# Reviewing minibinder variants against an ArsR-family regulator

The target is an ArsR-family DNA-binding transcriptional regulator from Ectothiorhodospiraceae. The site under review is mostly helical and draws on both the N-terminal and C-terminal parts of the chain.

Target sequence: MSDLTDDQLTELGEMFRMLGDPTRLGIVLACMDEPVSVGHMASRLDASQSLISHHLRLLRATRLVRGTRQGRSVLYQVSDEHVRTMLQNMVEHIHEDTGEPS

Starting binder, 89 residues: GEEEVLKELDKLEEEAKKKGESKKVIEGIQMLKKLVKEIKKIPNARDIVYEVFSAADLILSNIKDKKEEKKALKVFMMIFAFLTELINQ

Backbone model:
Amino acid sequence: MSDLTDDQLTELGEMFRMLGDPTRLGIVLACMDEPVSVGHMASRLDASQSLISHHLRLLRATRLVRGTRQGRSVLYQVSDEHVRTMLQNMVEHIHEDTGEPS
Amino acid sequence: GEEEVLKELDKLEEEAKKKGESKKVIEGIQMLKKLVKEIKKIPNARDIVYEVFSAADLILSNIKDKKEEKKALKVFMMIFAFLTELINQ
């Protein structure tokens, strides 16, 4: 178990509560591999850009994602490397075990 | 590994009961214990990820004691470390 400060534990608590929402979890999963625009996430998740932007504001506030400006677009990605690695490993398992012949 | 995670979850459940935490907190802990025991039976990792965060949200949204909350958060990190090790095998 890592030695975390009280502030880090508070941030982790906010993270778990944020990701308990299926839409926010879907957003994080959509942008964990590479930076992604709001438009791309909206397309992938079949949701409006305004809904995605609303959830991104919440995810940025808890430091789960960050936005980087690239030209006129902002690209979002998971900002916590530990969280990203953890989620990536779980998604890799999905690809290996997609349940053929599904 | 799995034994260590389950020991910590049992300990967390016992302490939550002693502190009089709600049935929802106990239920969330039990969901995590079941998940850890049955992880190899769950065919896709997306379901695992959703269940972990769903159970964690249930616990954190209902837990009242701050010291128990900090213990729960440490156990959640142990669960993710265990899952990462298992997937990397």
């Amino acid at each position: 178990m890592s030695d975390l400060t009280d502030d880090q534990l508070t941030e982790l608590g906010e993270m778990f509560r944020m990701l308990g929402d299926p839409t926010r979890l879907g957003i994080v999963l959509a942008c964990m591999d590479e930076p992604v625009s709001v438009g791309h996430m909206a397309s992938r998740l079949d949701a409006s850009q305004s809904l995605i932007s609303h959830h991104l504001r919440l995810l940025r506030a808890t430091r789960l994602v960050r936005g980087t400006r690239q030209g006129r677009s902002v690209l979002y990605q998971v900002s916590d490397e530990h969280v990203r690695t953890m989620l990536q490993n779980m998604v890799e398992h999905i690809h290996e075990d997609t349940g053929e012949p599904s | 590994g799995e034994e260590e995670v389950l020991k910590e979850l049992d300990k967390l459940e016992e302490e939550a009961k002693k502190k009089g935490e709600s049935k929802k907190v106990i239920e969330g802990i039990q969901m995590l214990k079941k998940l850890v025991k049955e992880i190899k039976k769950i065919p896709n990792a997306r379901d695992i990820v959703y269940e972990v965060f769903s159970a964690a949200d249930l616990i954190l949204s209902n837990i009242k004691d701050k010291k128990e909350e900090k213990k729960a958060l440490k156990v959640f990190m142990m669960i993710f470390a265990f899952l990462t090790e298992l997937i990397n095998q």

The structures and the effect of every replacement are computed, not measured. Each variant is made from the best design so far, called the parent, and compared with it. The starting binder cannot be placed reliably on the target.

## A45W

Binder Ala45, in helix 3, has no assignable contacts and becomes a bulky tryptophan. With this modification, predicted affinity holds about steady. The binder's placement remains uncertain, and the parent is kept.

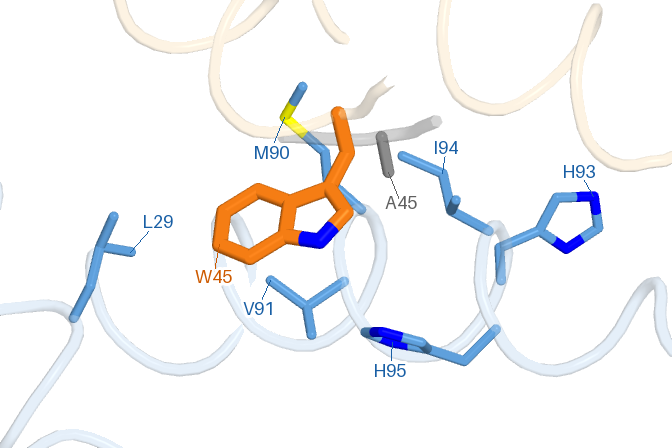
A45W, with the old side chain in gray, the new one in orange, and target residues including Val91 and Ile94 in blue. Only one of the repeated predictions is pictured each time, with dashes for its possible hydrogen bonds; only those that persist from model to model count as bonds in the text.

## N88T

Binder Asn88, in helix 4, likewise has no known partner and becomes threonine. The modelled interface is plausibly as stable as before. Exchanging these small polar residues leaves the docking unresolved, and Asn88 stays.

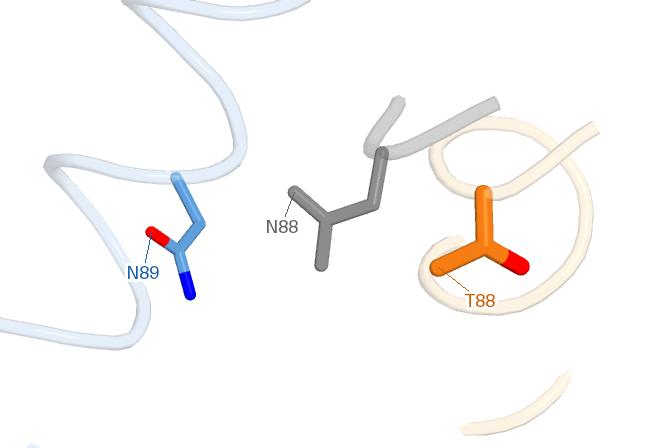
N88T, shown with target Asn89.

## F53R and M77G

Binder Phe53 in helix 3 becomes arginine, and Met77 in helix 4 becomes glycine; neither has defined contacts. When both enter the parent, predicted binding is weakened. There is no reliable complex to explain why, though losing two hydrophobic side chains could be costly. Neither replacement is kept.

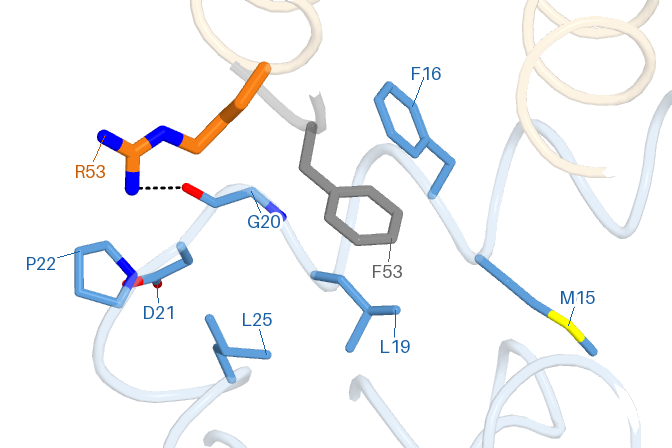
F53R, shown with target residues including Phe16, Leu19 and Leu25.

## D57H

Binder Asp57, in helix 3 and without an established partner, becomes histidine. The variant is predicted to engage the target about as strongly as the parent. Removing the negative charge does not settle the binder's position, and Asp57 stays.

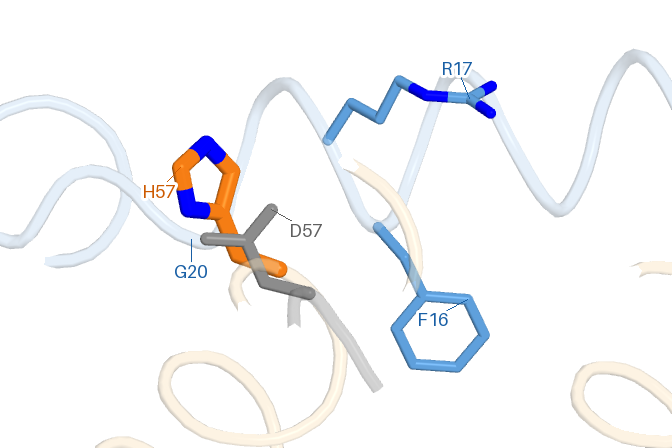
D57H, shown with target Phe16, Arg17 and Gly20.

## V52F

Binder Val52, also in helix 3 and without an established partner, becomes phenylalanine. V52F makes for a better predicted binder. The complex now has a defined arrangement, with Phe52 against target Phe16. The ring probably reaches a hydrophobic surface that valine is too short to cover. This variant becomes the parent.

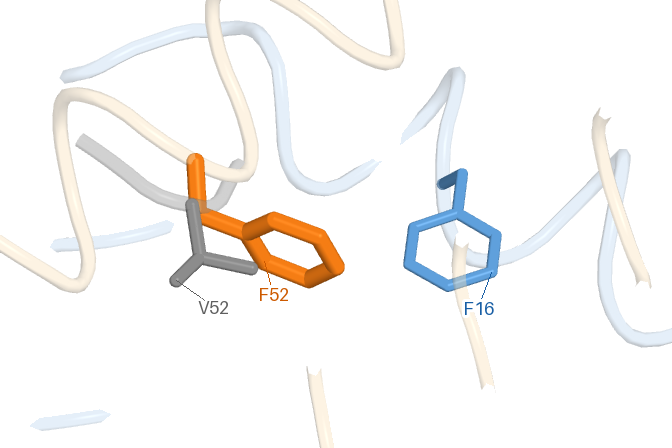
V52F, shown with target Phe16.

## F52M and M77G

Binder Phe52, which touches target Phe16, becomes methionine. Binder Met77, which lies against target Met1, Leu12 and Phe16, becomes glycine. With these changes, predicted affinity falls sharply, and the binder no longer docks reliably. Both may strip packing from target Phe16, and glycine may also loosen helix 4, but their shares cannot be separated. The parent stands.

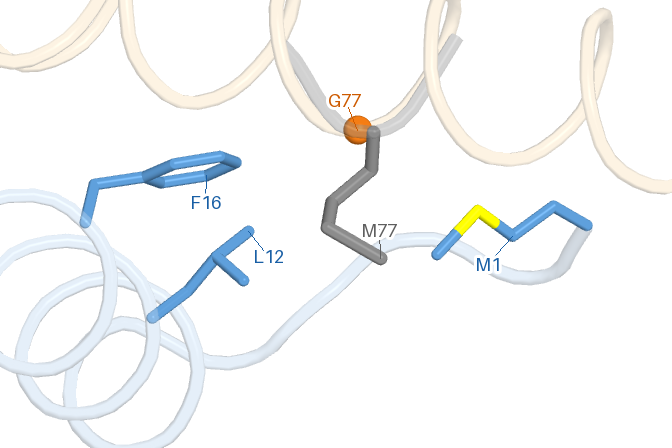
M77G, shown with target Met1, Leu12 and Phe16.

## Y50E

Binder Tyr50, in helix 3, rests on target Pro22, Leu25 and Leu29 and becomes glutamate. The modelled interface is plausibly less stable, and the placement becomes uncertain. A carboxylate is probably a poor substitute for an aromatic ring on this nonpolar patch. Tyr50 stays.

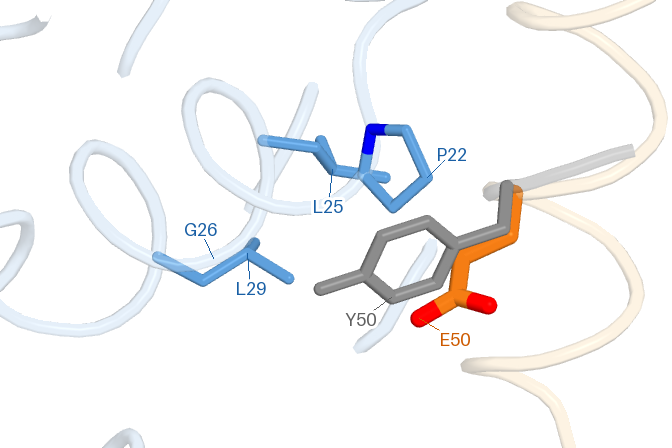
Y50E, shown with target Pro22, Leu25, Gly26 and Leu29.

## F80I

Binder Phe80, in helix 4, contacts target Met86 and becomes isoleucine. When F80I enters the parent, predicted binding is greatly improved.

Ile80 touches target Phe16 and Met90 as well as Met86. Binder Phe52 and Phe53 also gain contact with target Met90, while binder Leu60 loses target Gly13. The smaller, branched side chain seems to let both helices settle more closely around the target's hydrophobic center. F80I is carried forward.

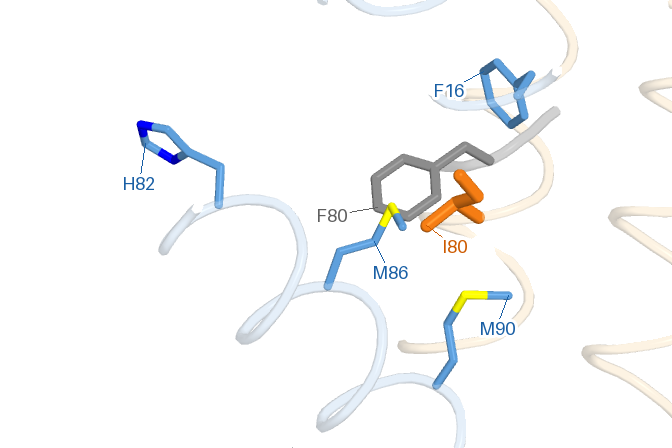
F80I, shown with target Phe16, His82, Met86 and Met90.

## R46L

Binder Arg46, in helix 3, leans on target Val91 and becomes leucine. The variant is expected to engage the target about as strongly as the parent. Leu46 keeps that contact, and binder Phe53 picks up target Met86. Arginine's aliphatic stem may already supply what leucine offers here, and Arg46 stays.

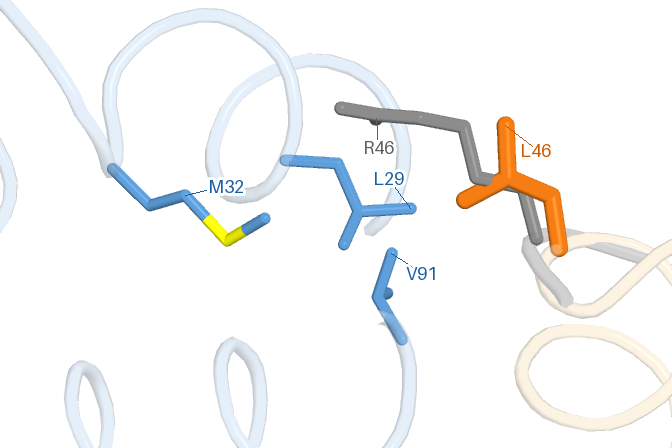
R46L, shown with target Leu29, Met32 and Val91.

## F52W

Binder Phe52, now against target Phe16 and Met90, becomes tryptophan. F52W makes for a far worse predicted binder, with no dependable placement. The double ring is probably too large for the space that phenylalanine fills. Phe52 stays.

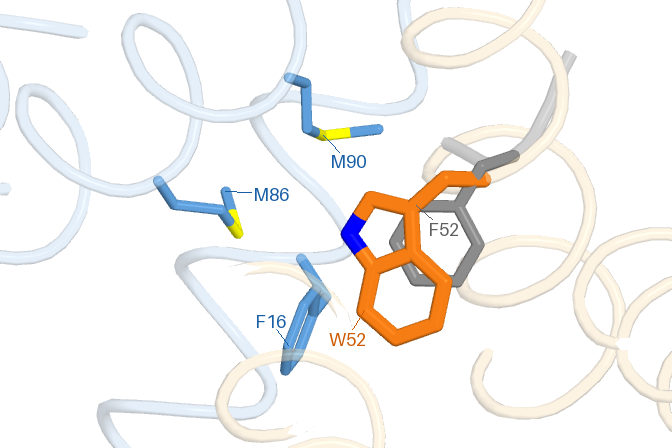
F52W, shown with target Phe16, Met86 and Met90.

## L73I and L86E

In helix 4, binder Leu73 touches target Leu9, Leu12, Gly13 and Phe16 and becomes isoleucine. Binder Leu86, which only grazes target His93, becomes glutamate. Through this pair of replacements, predicted affinity rises.

Ile73 keeps target Leu9, Leu12 and Gly13 but leaves Phe16. Glu86 sits against target His93, and binder Leu60 regains target Gly13. Isoleucine may fit the target's N-terminal helix better, and glutamate may suit the polar histidine, but neither is tested alone. Both pass into the new parent.

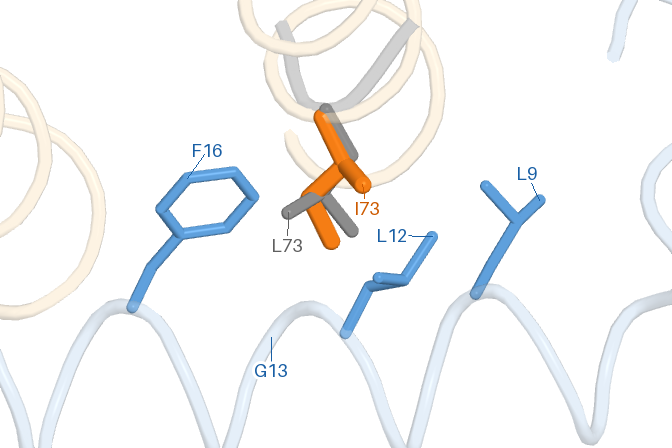
L73I, shown with target Leu9, Leu12, Gly13 and Phe16.

## F52A

Binder Phe52, still against target Phe16 and Met90, becomes alanine. The modelled interface is plausibly less stable.

Ala52 has no consistent partner, and the surrounding contacts shift. Binder Val49, Asp57 and Leu83 gain target Val91, Arg17 and Met90, respectively, while binder Ala45, Ile48 and Leu60 lose target Val91, Ile94 and Gly13. The rearrangement apparently cannot make up for the missing ring. The parent is kept.

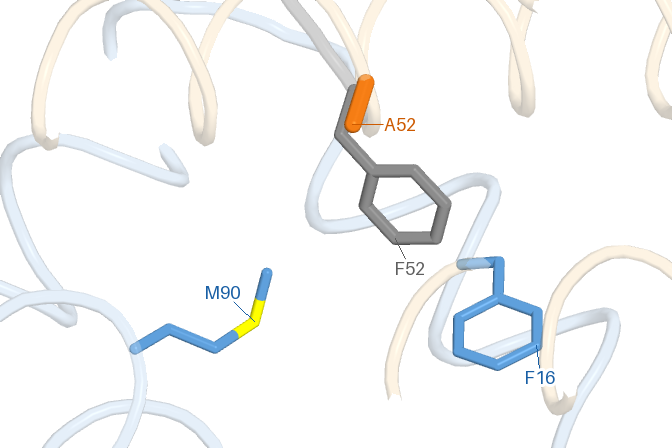
F52A, shown with target Phe16 and Met90.

## L60D

Binder Leu60, in helix 3, touches target Gly13, Phe16 and Arg17, with a backbone hydrogen bond to Arg17. When aspartate replaces it, predicted binding is essentially unchanged. Asp60 contacts only target Arg17, now with a salt bridge, and binder Asp57 also reaches that arginine. The charge pairing may offset the lost packing and hydrogen bond. Leu60 stays.

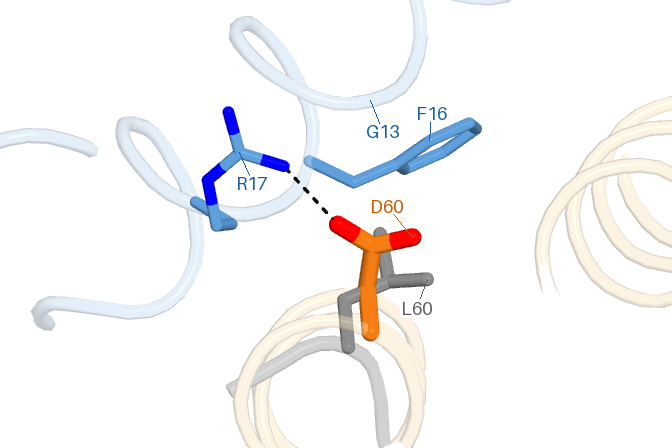
L60D, shown with target Gly13, Phe16 and Arg17.

## D57L and K70N

Binder Asp57, against target Gly20, becomes leucine. Binder Lys70 in helix 4, which forms a salt bridge with target Asp6 and touches Leu9, becomes asparagine. The variant is predicted to engage the target about as strongly as the parent.

Leu57 adds target Arg17, Asn70 keeps target Leu9 without the salt bridge, and binder Leu60 loses target Gly13. The effects may be small or may cancel. Neither replacement is kept.

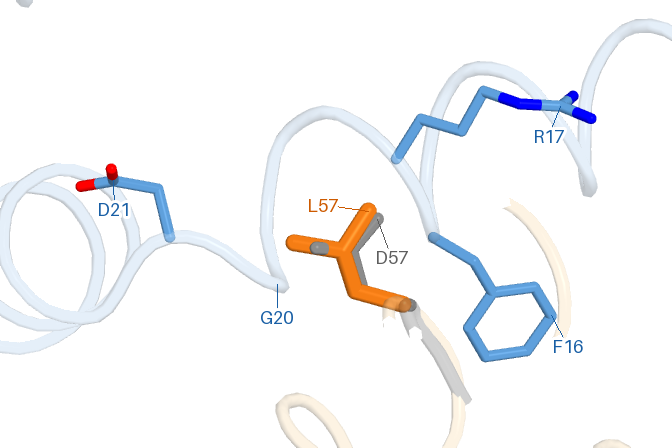
D57L, shown with target Phe16, Arg17, Gly20 and Asp21.

## F76Y

Binder Phe76, in helix 4, meets target Phe16 and becomes tyrosine. In the prediction, F76Y makes for an essentially unchanged binder. The ring holds the same contact, suggesting that the hydroxyl is accommodated but adds little. Phe76 stays.

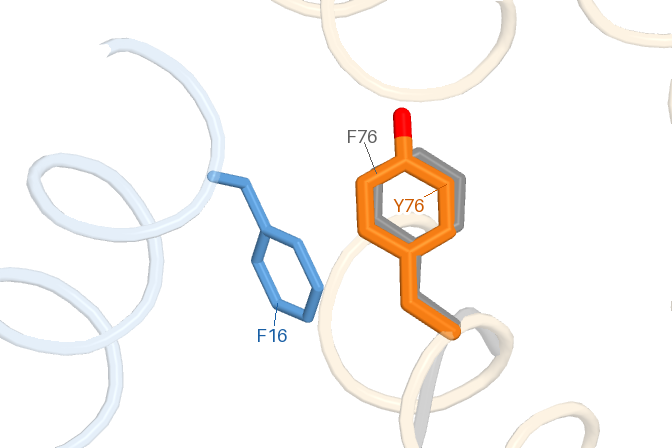
F76Y, shown with target Phe16.

## D57Y

Binder Asp57, against target Gly20, becomes tyrosine. With this modification, computed affinity holds about steady. Tyr57 touches target Arg17 and Gly20, while binder Leu60 loses target Gly13. The position probably lies at the rim, where quite different side chains find room. The parent stands.

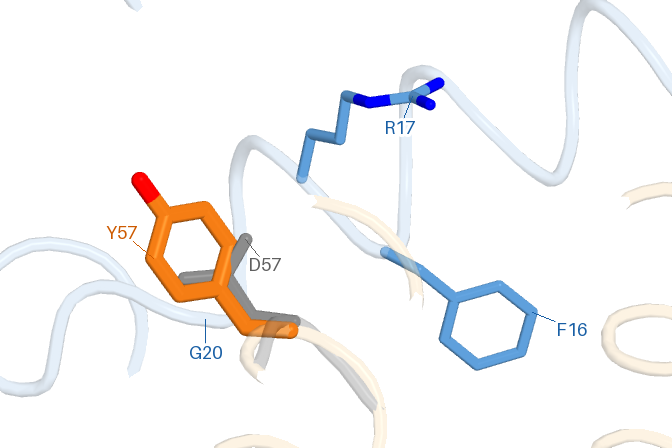
D57Y, shown with target Phe16, Arg17 and Gly20.

## R46K

Binder Arg46, which in this parent only brushes target Leu29, Met32 and Val91, becomes lysine. The modelled interface is plausibly as stable as before. Lys46 rests on target Val91, as leucine does at this position, and the contact seems to matter little. The parent is kept.

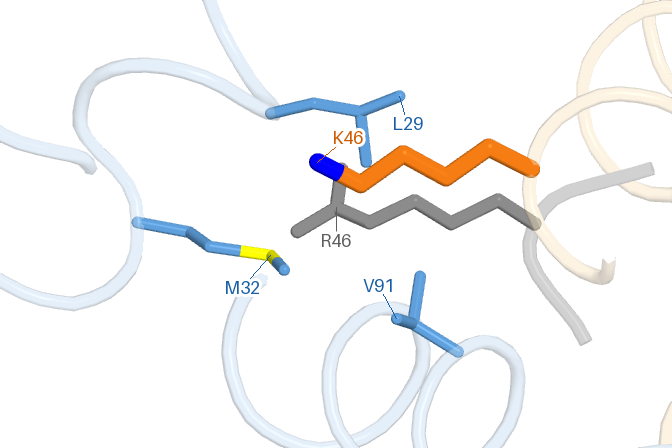
R46K, shown with target Leu29, Met32 and Val91.

## The design with V52F, L73I, F80I and L86E

The best design of the series carries these four replacements. It ranks far above the start in predicted binding, and its interface is modelled with confidence.

Final sequence: GEEEVLKELDKLEEEAKKKGESKKVIEGIQMLKKLVKEIKKIPNARDIVYEFFSAADLILSNIKDKKEEKKAIKVFMMIIAFLTEEINQ

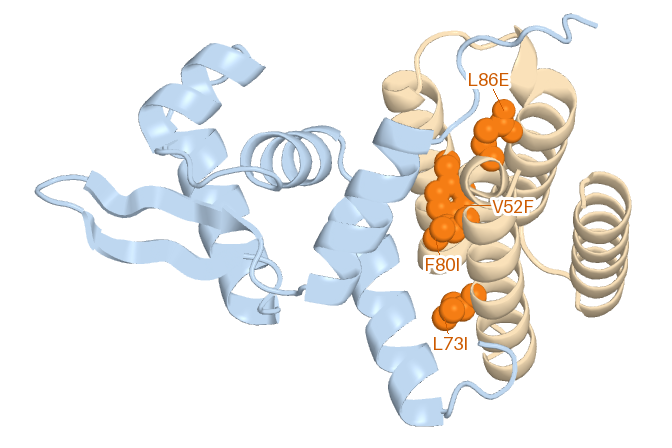
The whole final complex, with the target in pale blue, the binder in pale orange, and side chains that differ from the start as orange spheres.

## What this target wants from a binder

The predictions favor a hydrophobic face on binder helices 3 and 4, fitted around target Phe16, Met86 and Met90. Size appears to matter at this center. Binder position 52 does best with phenylalanine, ahead of the smaller valine and alanine and the larger tryptophan, while position 80 does much better with isoleucine than with phenylalanine. Binder Phe53 and Met77 also contact target Phe16 and are probably best kept hydrophobic, although they are replaced only in double variants.

Beside the center, the models favor tyrosine over glutamate at binder position 50, facing target Pro22, Leu25 and Leu29. They also favor binder Ile73 and Glu86 as a pair, the first against target Leu9, Leu12 and Gly13 and the second against target His93. Binder positions 46, 57, 60 and 76 tolerate the replacements tried, but added packing or a salt bridge at target Arg17 brings no net predicted gain.

The predictions argue against shrinking or enlarging the ring at binder position 52, placing an acid at 50, and combining glycine at 77 with either arginine at 53 or methionine at 52.